The target is the signal recognition particle 19 kDa protein from the TACK group.

Target sequence: MRYKNCLIIWLNYFNRELTRKEGRRIAVNKAIRNPTLNELRDILLSMGYKIIDVKKARYPSSWWVESGYVVIDKDSIASNESKRSILYKTAKEWRRRRGG

Starting antibody Fv, numbered sequentially along each chain: VH: QVQLVQSGGEVKKPGASVKVSCKASGYTFTHIFISWVRQAPGQGLEWMGWINLNIGYTNYEQKFQGRVTMTTDTSTGTAYMELRSLTSDDTAVYYCARLPYFILPNINDDEIGVWGQGTTVTVSS VL: DIQLTQSPDSLAVSLGERATINCKSSQSLLLSYYKKNLLAWYQQKPGQPPKLLIYWASTRASGVPDRFSGSGSGTDFTLTISSLQAEDVAVYYCQQDLKLPFTFGGGTKVDIK

Computed backbone of the complex, before any changes:
Amino acid sequence: MRYKNCLIIWLNYFNRELTRKEGRRIAVNKAIRNPTLNELRDILLSMGYKIIDVKKARYPSSWWVESGYVVIDKDSIASNESKRSILYKTAKEWRRRRGG
Amino acid sequence: QVQLVQSGGEVKKPGASVKVSCKASGYTFTHIFISWVRQAPGQGLEWMGWINLNIGYTNYEQKFQGRVTMTTDTSTGTAYMELRSLTSDDTAVYYCARLPYFILPNINDDEIGVWGQGTTVTVSS
Amino acid sequence: DIQLTQSPDSLAVSLGERATINCKSSQSLLLSYYKKNLLAWYQQKPGQPPKLLIYWASTRASGVPDRFSGSGSGTDFTLTISSLQAEDVAVYYCQQDLKLPFTFGGGTKVDIK
Repeated sequence: MRYKNCLIIWLNYFNRELTRKEGRRIAVNKAIRNPTLNELRDILLSMGYKIIDVKKARYPSSWWVESGYVVIDKDSIASNESKRSILYKTAKEWRRRRGG
Repeated sequence: QVQLVQSGGEVKKPGASVKVSCKASGYTFTHIFISWVRQAPGQGLEWMGWINLNIGYTNYEQKFQGRVTMTTDTSTGTAYMELRSLTSDDTAVYYCARLPYFILPNINDDEIGVWGQGTTVTVSS
Repeated sequence: DIQLTQSPDSLAVSLGERATINCKSSQSLLLSYYKKNLLAWYQQKPGQPPKLLIYWASTRASGVPDRFSGSGSGTDFTLTISSLQAEDVAVYYCQQDLKLPFTFGGGTKVDIK
């Protein structure tokens, strides 16, 4: 794989319009309506993560939706952080930005 | 060229707050993080936190969590750092700085390693 | 948090001689994908803000004299001043930018012997 020692964060994880089977990983009441890849990138950057790549791509189980992902170097992730905790922190900041 | 210009020095009593400004100019890209770093007399450098000038997201060092607020005015390119509940231990020079950090390869050297001139805050009873 | 320990605390070196400053990190500073060690070195003279000398462990910042060099990898890093000049009298700090919170070493004073 091109992305050794990396964490891949899909835009679809946050998409309120998708079901969990379609790729959403955030509870629907905490998810984001019409999320954009630029927003995802900017929020992750602001949390101090080292971004390796940002790619437009379609998620397999929701191929009809234009989507994408951000690739983070795992060396920049604190040892007590998990993918799940990163996703929920990201969604929380996203809701704050959208609501404020 | 690339510059960070800070507000002037201040003398404060214990329990008061201080708000230091840092005007950023001359940057050529949109993802600018401003760190705040302080230095007590005769001491080393202490990172307090940073703010993304573009979207206002902050990350504070745990020691300052609850006492510090960092904000931006995007129309003027100015970052602010407010420190509350001051004690004599907060007497220091406060710097804003663009520290090196790696997000993508192509950052212009002129845009990292730039420090403001420093703002001396003296807290005396 | 990543702790940086500098040694020695102070150093006196004759003009024209070599000065060596060490920085040890509690964790590796290697960013694996880019093969870069995210460590910087600063020089600070009295009454001035710090000045960036080296970033990515070994890359000299623009305008920094050739006598300043950085080396090391992982957890062990060195700043070398190959031929000390009078204007090099200062305090030197290392700093990591791999993980928040960013942290600095305690500093090393360099004086003329």

All structures and binding outcomes here are computed predictions, and none comes from an experiment.

The first step combines heavy-chain F33W/N52H with light-chain L98D, and predicted affinity is far lower. In the starting design, heavy-chain Phe33 rests against target Leu45 and Ser46, while the other two positions only graze the target. The variant cannot be placed reliably, so crowding by the larger tryptophan is only a possible cause. The starting design remains the parent sequence.

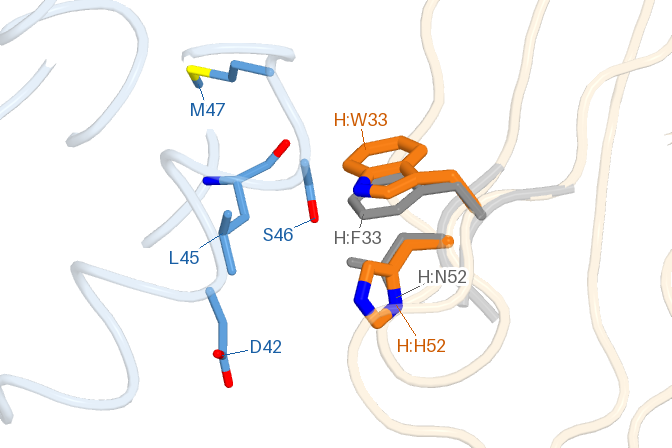
Heavy-chain F33W/N52H is overlaid on the parent's pose near target Asp42, Leu45, Ser46 and Met47, with old side chains gray, new ones orange and target residues blue. Throughout, dashed lines are the polar contacts of just the one model drawn; a bond that most other predictions lack is treated as absent in the text.

Heavy-chain F33L with light-chain K99N underperforms severely in silico and is discarded. Leucine removes the ring beside the target helix, and asparagine shortens a lysine that lies against target Ser76 and hydrogen-bonds to the Ile77 backbone. Either could matter, but no dependable complex emerges to distinguish them.

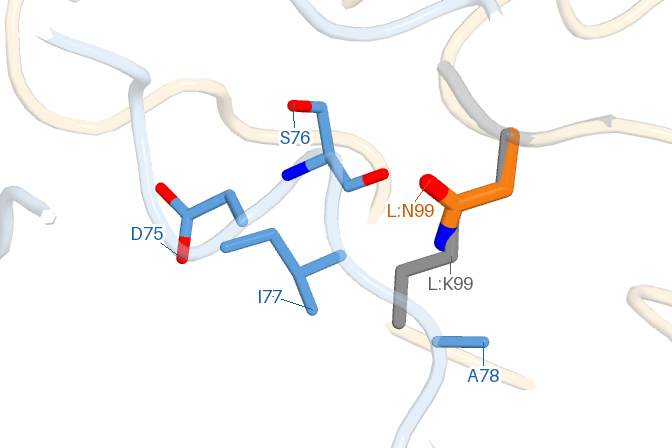
Light-chain K99N is overlaid on the parent's pose beside target Asp75 to Ala78.

Heavy-chain Y101R with light-chain Y34L/L98F leaves predicted affinity about the same. The arginine hydrogen-bonds to the backbone of target Leu45 and Tyr49, and the phenylalanine meets target Asp75, but the new leucine scarcely reaches target Ile52. The binder also shifts, and light-chain Ser32 loses a hydrogen bond to target Asp75. Gains and losses appear to cancel, and the parent sequence stays.

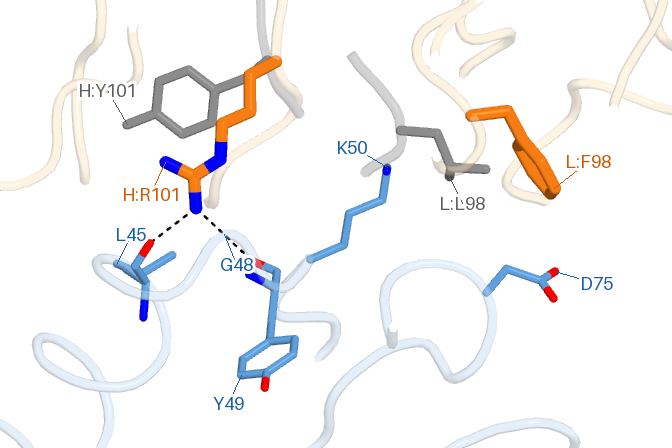
Heavy-chain Y101R and light-chain L98F appear with target Leu45, Gly48, Tyr49, Lys50 and Asp75.

The next step, heavy-chain Y57R with light-chain Y34T, performs on a par with the parent sequence in silico. Arginine keeps the contacts with target Ser46 and Met47 and adds the oppositely charged Glu93, while threonine still meets target Ile52. Both seem tolerated, but neither is carried forward.

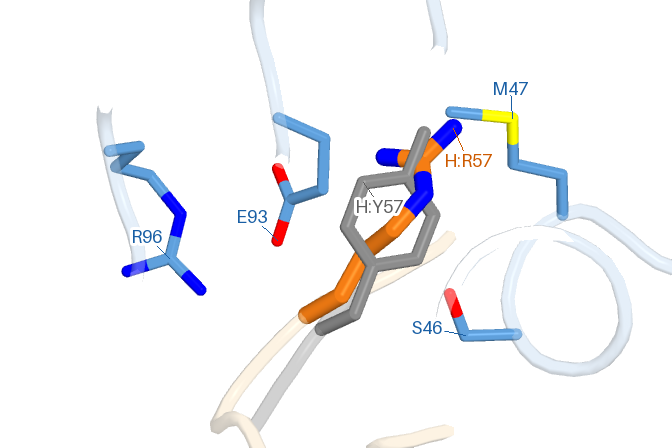
Heavy-chain Y57R is shown with target Ser46, Met47, Glu93 and Arg96.

With heavy-chain N52Y and light-chain L31G/L100V, predicted affinity falls sharply, and the set is dropped. Tyrosine adds bulk near target Ser46, glycine deletes a side chain lying against target Lys50 and Asp73, and valine shortens the one at target Gly48. Without a credible model of the complex, the cause stays unresolved.

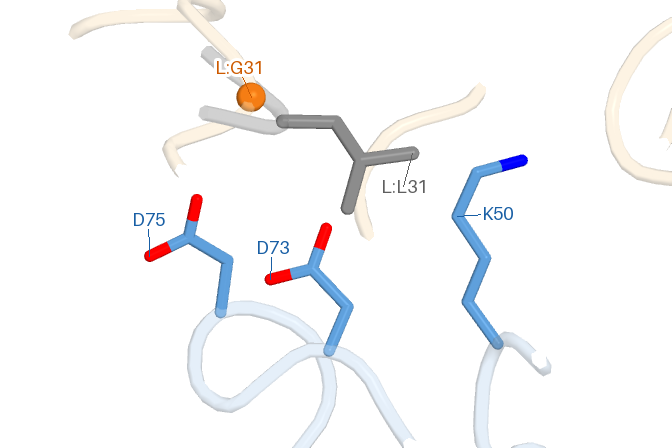
Light-chain L31G is shown with target Lys50, Asp73 and Asp75.

Heavy-chain T58P/F102Y outperforms the parent sequence in silico and replaces it. Direct contacts explain little: proline only brushes target Arg97, and tyrosine stays as marginal to target Lys50 as phenylalanine. Nearby, however, heavy-chain Asn59 gains a hydrogen bond to the target Ser46 backbone and light-chain Leu100 reaches target Met47, although some packing on target Leu45 and Arg97 is lost. Proline restricts backbone motion and may help position its neighbours.

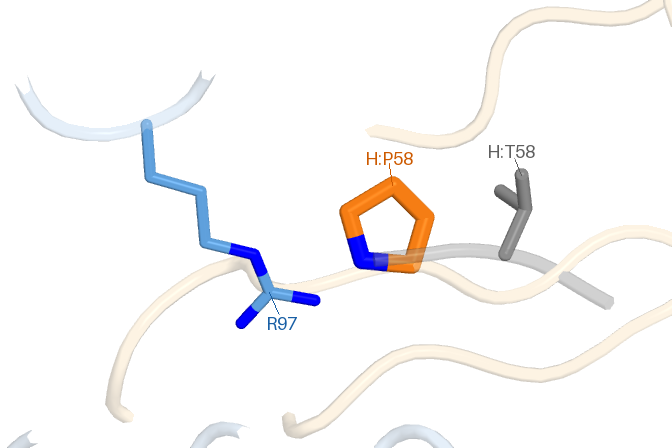
Heavy-chain T58P appears beside target Arg97.

Heavy-chain I55S/Y102N with light-chain F102Y lowers predicted affinity and is set aside. Serine gives up the isoleucine's contact with target Asp42, and asparagine only skims the surface. The new light-chain hydroxyl hydrogen-bonds to target Lys50, apparently too little to compensate, while light-chain Ser32 loses its bond to target Asn5.

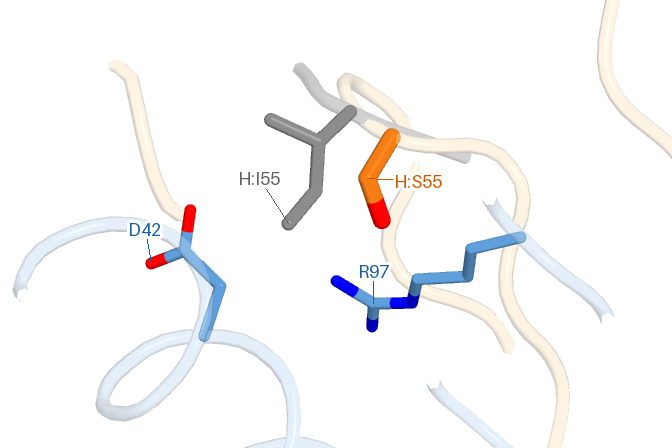
Heavy-chain I55S is shown with target Asp42 and Arg97.

A variant carrying heavy-chain Y102R and light-chain L31G/Y33F underperforms in silico and is not kept. Glycine forfeits the leucine's packing against target Lys50 and Asp73. Phenylalanine still meets target Ile52, but that position's backbone hydrogen bond to target Asp73 disappears as the binder shifts. Both variants containing L31G fare poorly, which suggests a role for the leucine without isolating it.

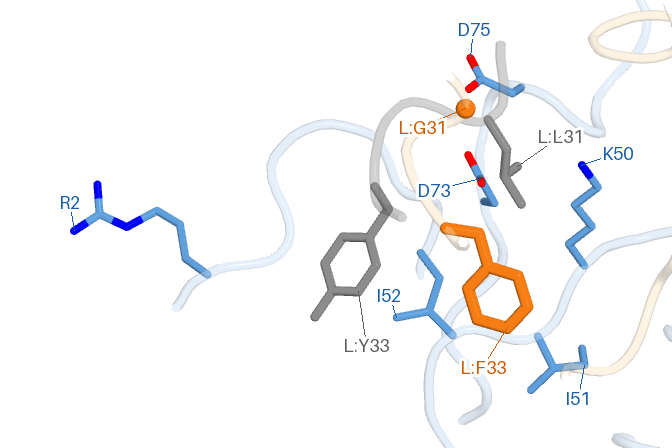
Light-chain L31G/Y33F appears among target residues including Lys50, Ile52, Asp73 and Asp75.

After light-chain S32R/Y34S/A61H, predicted affinity is higher, and this becomes the parent sequence. Arginine trades the serine's side-chain hydrogen bonds to target Asn5 and Asp75 for a salt bridge with Asp75, keeping the backbone bond. Light-chain Ser34 loses the tyrosine's bond to the target Ile52 backbone, and His61 makes no lasting contact. Charge pairing plausibly supplies the gain, though the mutations are not tested separately.

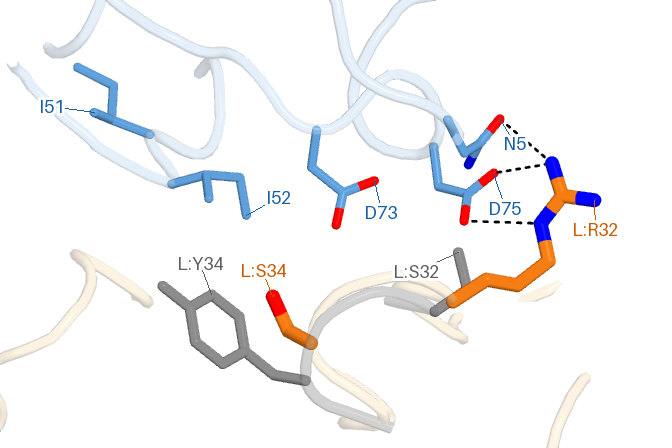
Light-chain S32R/Y34S is shown with target Asn5, Ile51, Ile52, Asp73 and Asp75.

Heavy-chain F29D/I55A/N106D outperforms in silico and is carried forward. Neither aspartate position contacts the target steadily, before or after. Alanine preserves the contact with target Asp42, unlike the earlier serine, and its backbone gains a hydrogen bond to target Arg97. Heavy-chain Tyr57 also regains contact with target Asp42, so a small nonpolar side chain may let this loop sit more snugly.

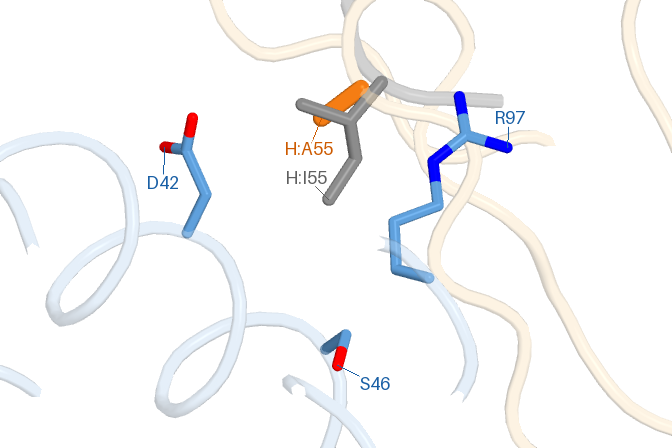
Heavy-chain I55A appears with target Asp42, Ser46 and Arg97.

For heavy-chain H31T with light-chain L30D/L38V, predicted affinity is lower, and the parent sequence stands. Threonine gains a hydrogen bond to target Arg41, but the shorter valine loses target Lys50, and heavy-chain Ala55 loses its bond to target Arg97. The aspartate also brings a negative charge near target Asp75, which may be unfavorable.

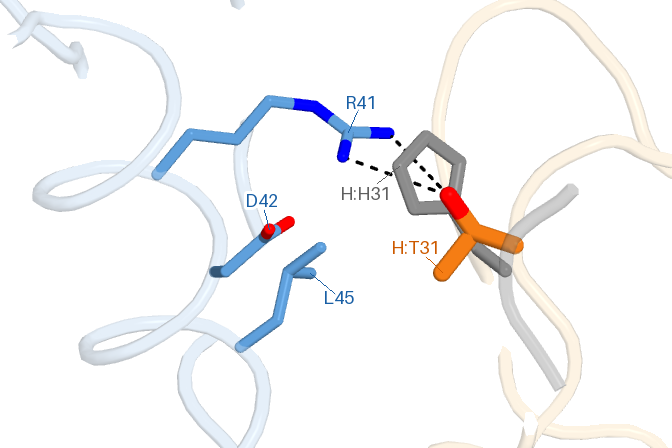
Heavy-chain H31T is shown with target Arg41, Asp42 and Leu45.

Light-chain R32S/L100R underperforms in silico and is rejected. The restored serine holds neither the salt bridge nor the backbone bond to target Asp75. Light-chain Arg100 leaves the leucine's site on target Met47 and Gly48 for the Ser76 backbone, and the binder moves. A charged side chain may be ill suited to that largely nonpolar site.

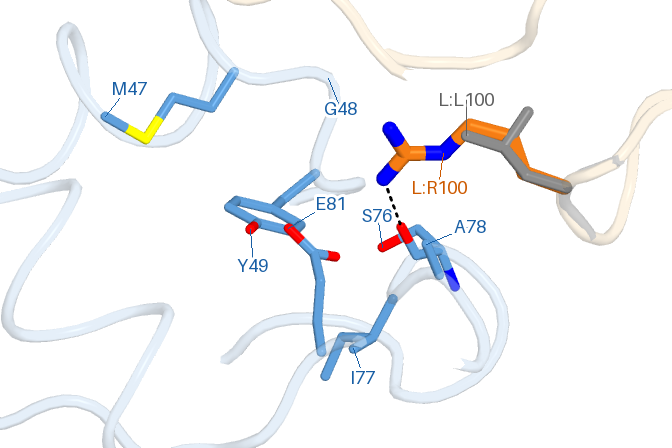
Light-chain L100R is shown with the parent overlaid on the new pose, near target Met47, Gly48 and Ser76.

Heavy-chain F33P/W50Y gives far lower predicted affinity, so the parent sequence is retained. Proline loses the phenylalanine's contacts with target Leu45 and Ser46. Tyrosine bonds to the target Gly48 backbone in place of the tryptophan's hold on Ser46, and heavy-chain Ala55 and Tyr57 both leave target Asp42. The original rings probably help seat the heavy chain on this helix.

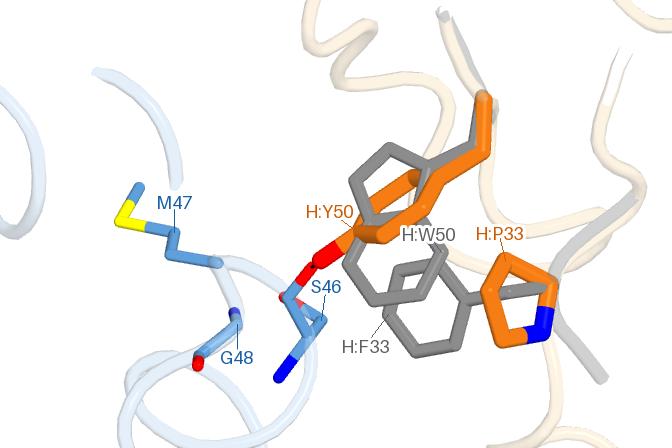
Heavy-chain F33P/W50Y is shown with the parent overlaid on the new pose, beside target Ser46, Met47 and Gly48.

Combining heavy-chain Y57M/Y102K with light-chain K99Q yields a variant that underperforms greatly in silico and is discarded. In the parent sequence, heavy-chain Tyr57 spans target Asp42, Ile43, Glu93 and Arg97, heavy-chain Tyr102 meets target Lys50, and light-chain Lys99 lies along target Ser76 and Ala78. The variant has no trustworthy placement, so lost ring packing and repulsion from target Lys50 remain conjectures.

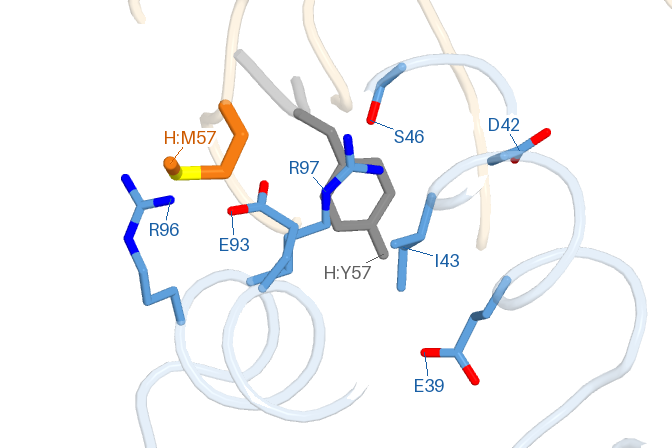
Heavy-chain Y57M appears among target residues including Asp42, Ile43, Glu93 and Arg97.

With heavy-chain Y101M and light-chain L38I/L100W, predicted affinity is much lower, and none is adopted. The heavy-chain position has no steady contact either way. Isoleucine loses the leucine's contact with target Lys50, and tryptophan loses those with target Met47 and Gly48. Since both replacements are hydrophobic, shape seems to matter as well as polarity.

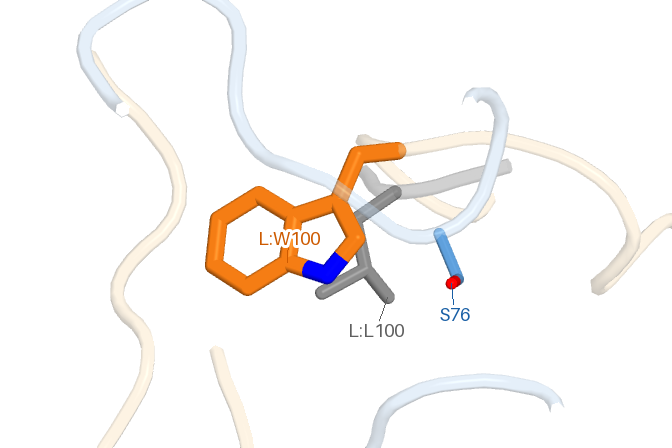
Light-chain L100W is shown with the parent overlaid on the new pose, near target Ser76.

The best design overall carries heavy-chain F29D/I55A/T58P/F102Y/N106D and light-chain S32R/Y34S/A61H, and its predicted affinity is far higher than the starting design's.

Final sequence: VH: QVQLVQSGGEVKKPGASVKVSCKASGYTDTHIFISWVRQAPGQGLEWMGWINLNAGYPNYEQKFQGRVTMTTDTSTGTAYMELRSLTSDDTAVYYCARLPYYILPDINDDEIGVWGQGTTVTVSS VL: DIQLTQSPDSLAVSLGERATINCKSSQSLLLRYSKKNLLAWYQQKPGQPPKLLIYWASTRHSGVPDRFSGSGSGTDFTLTISSLQAEDVAVYYCQQDLKLPFTFGGGTKVDIK

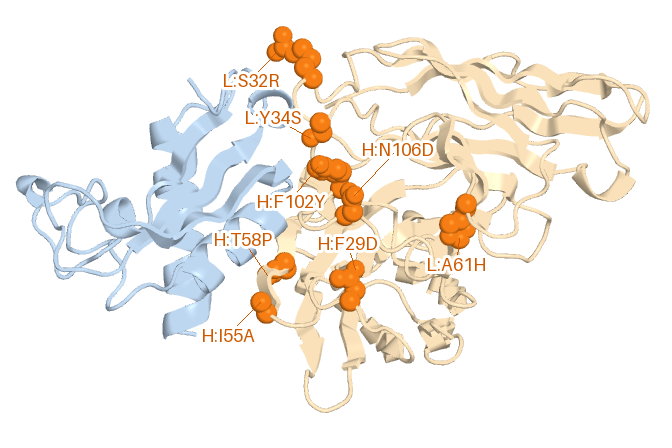
The whole final complex shows the target in pale blue and the binder in pale orange, with side chains that differ from the start as orange spheres.

Against the target's helices, the predictions favor aromatic heavy-chain residues: Phe33 and Trp50 around target Leu45 and Ser46, and Tyr57 between target Asp42 and Arg97, although arginine is tolerated at position 57 in the starting design. They also favor a small alanine at heavy-chain position 55, with Pro58 beside the hydrogen-bonding Asn59.

On the light chain, they favor a positive Arg32 opposite target Asp75, leucines at positions 31 and 38 around target Lys50, Lys99 along the target Ser76 loop, and Leu100 over target Met47 and Gly48. They disfavor variants that replace heavy-chain Phe33 or light-chain Lys99, or that shrink, reshape or charge those leucines, even when a new hydrogen bond appears. Because every step changes several residues, each single-position preference remains an inference.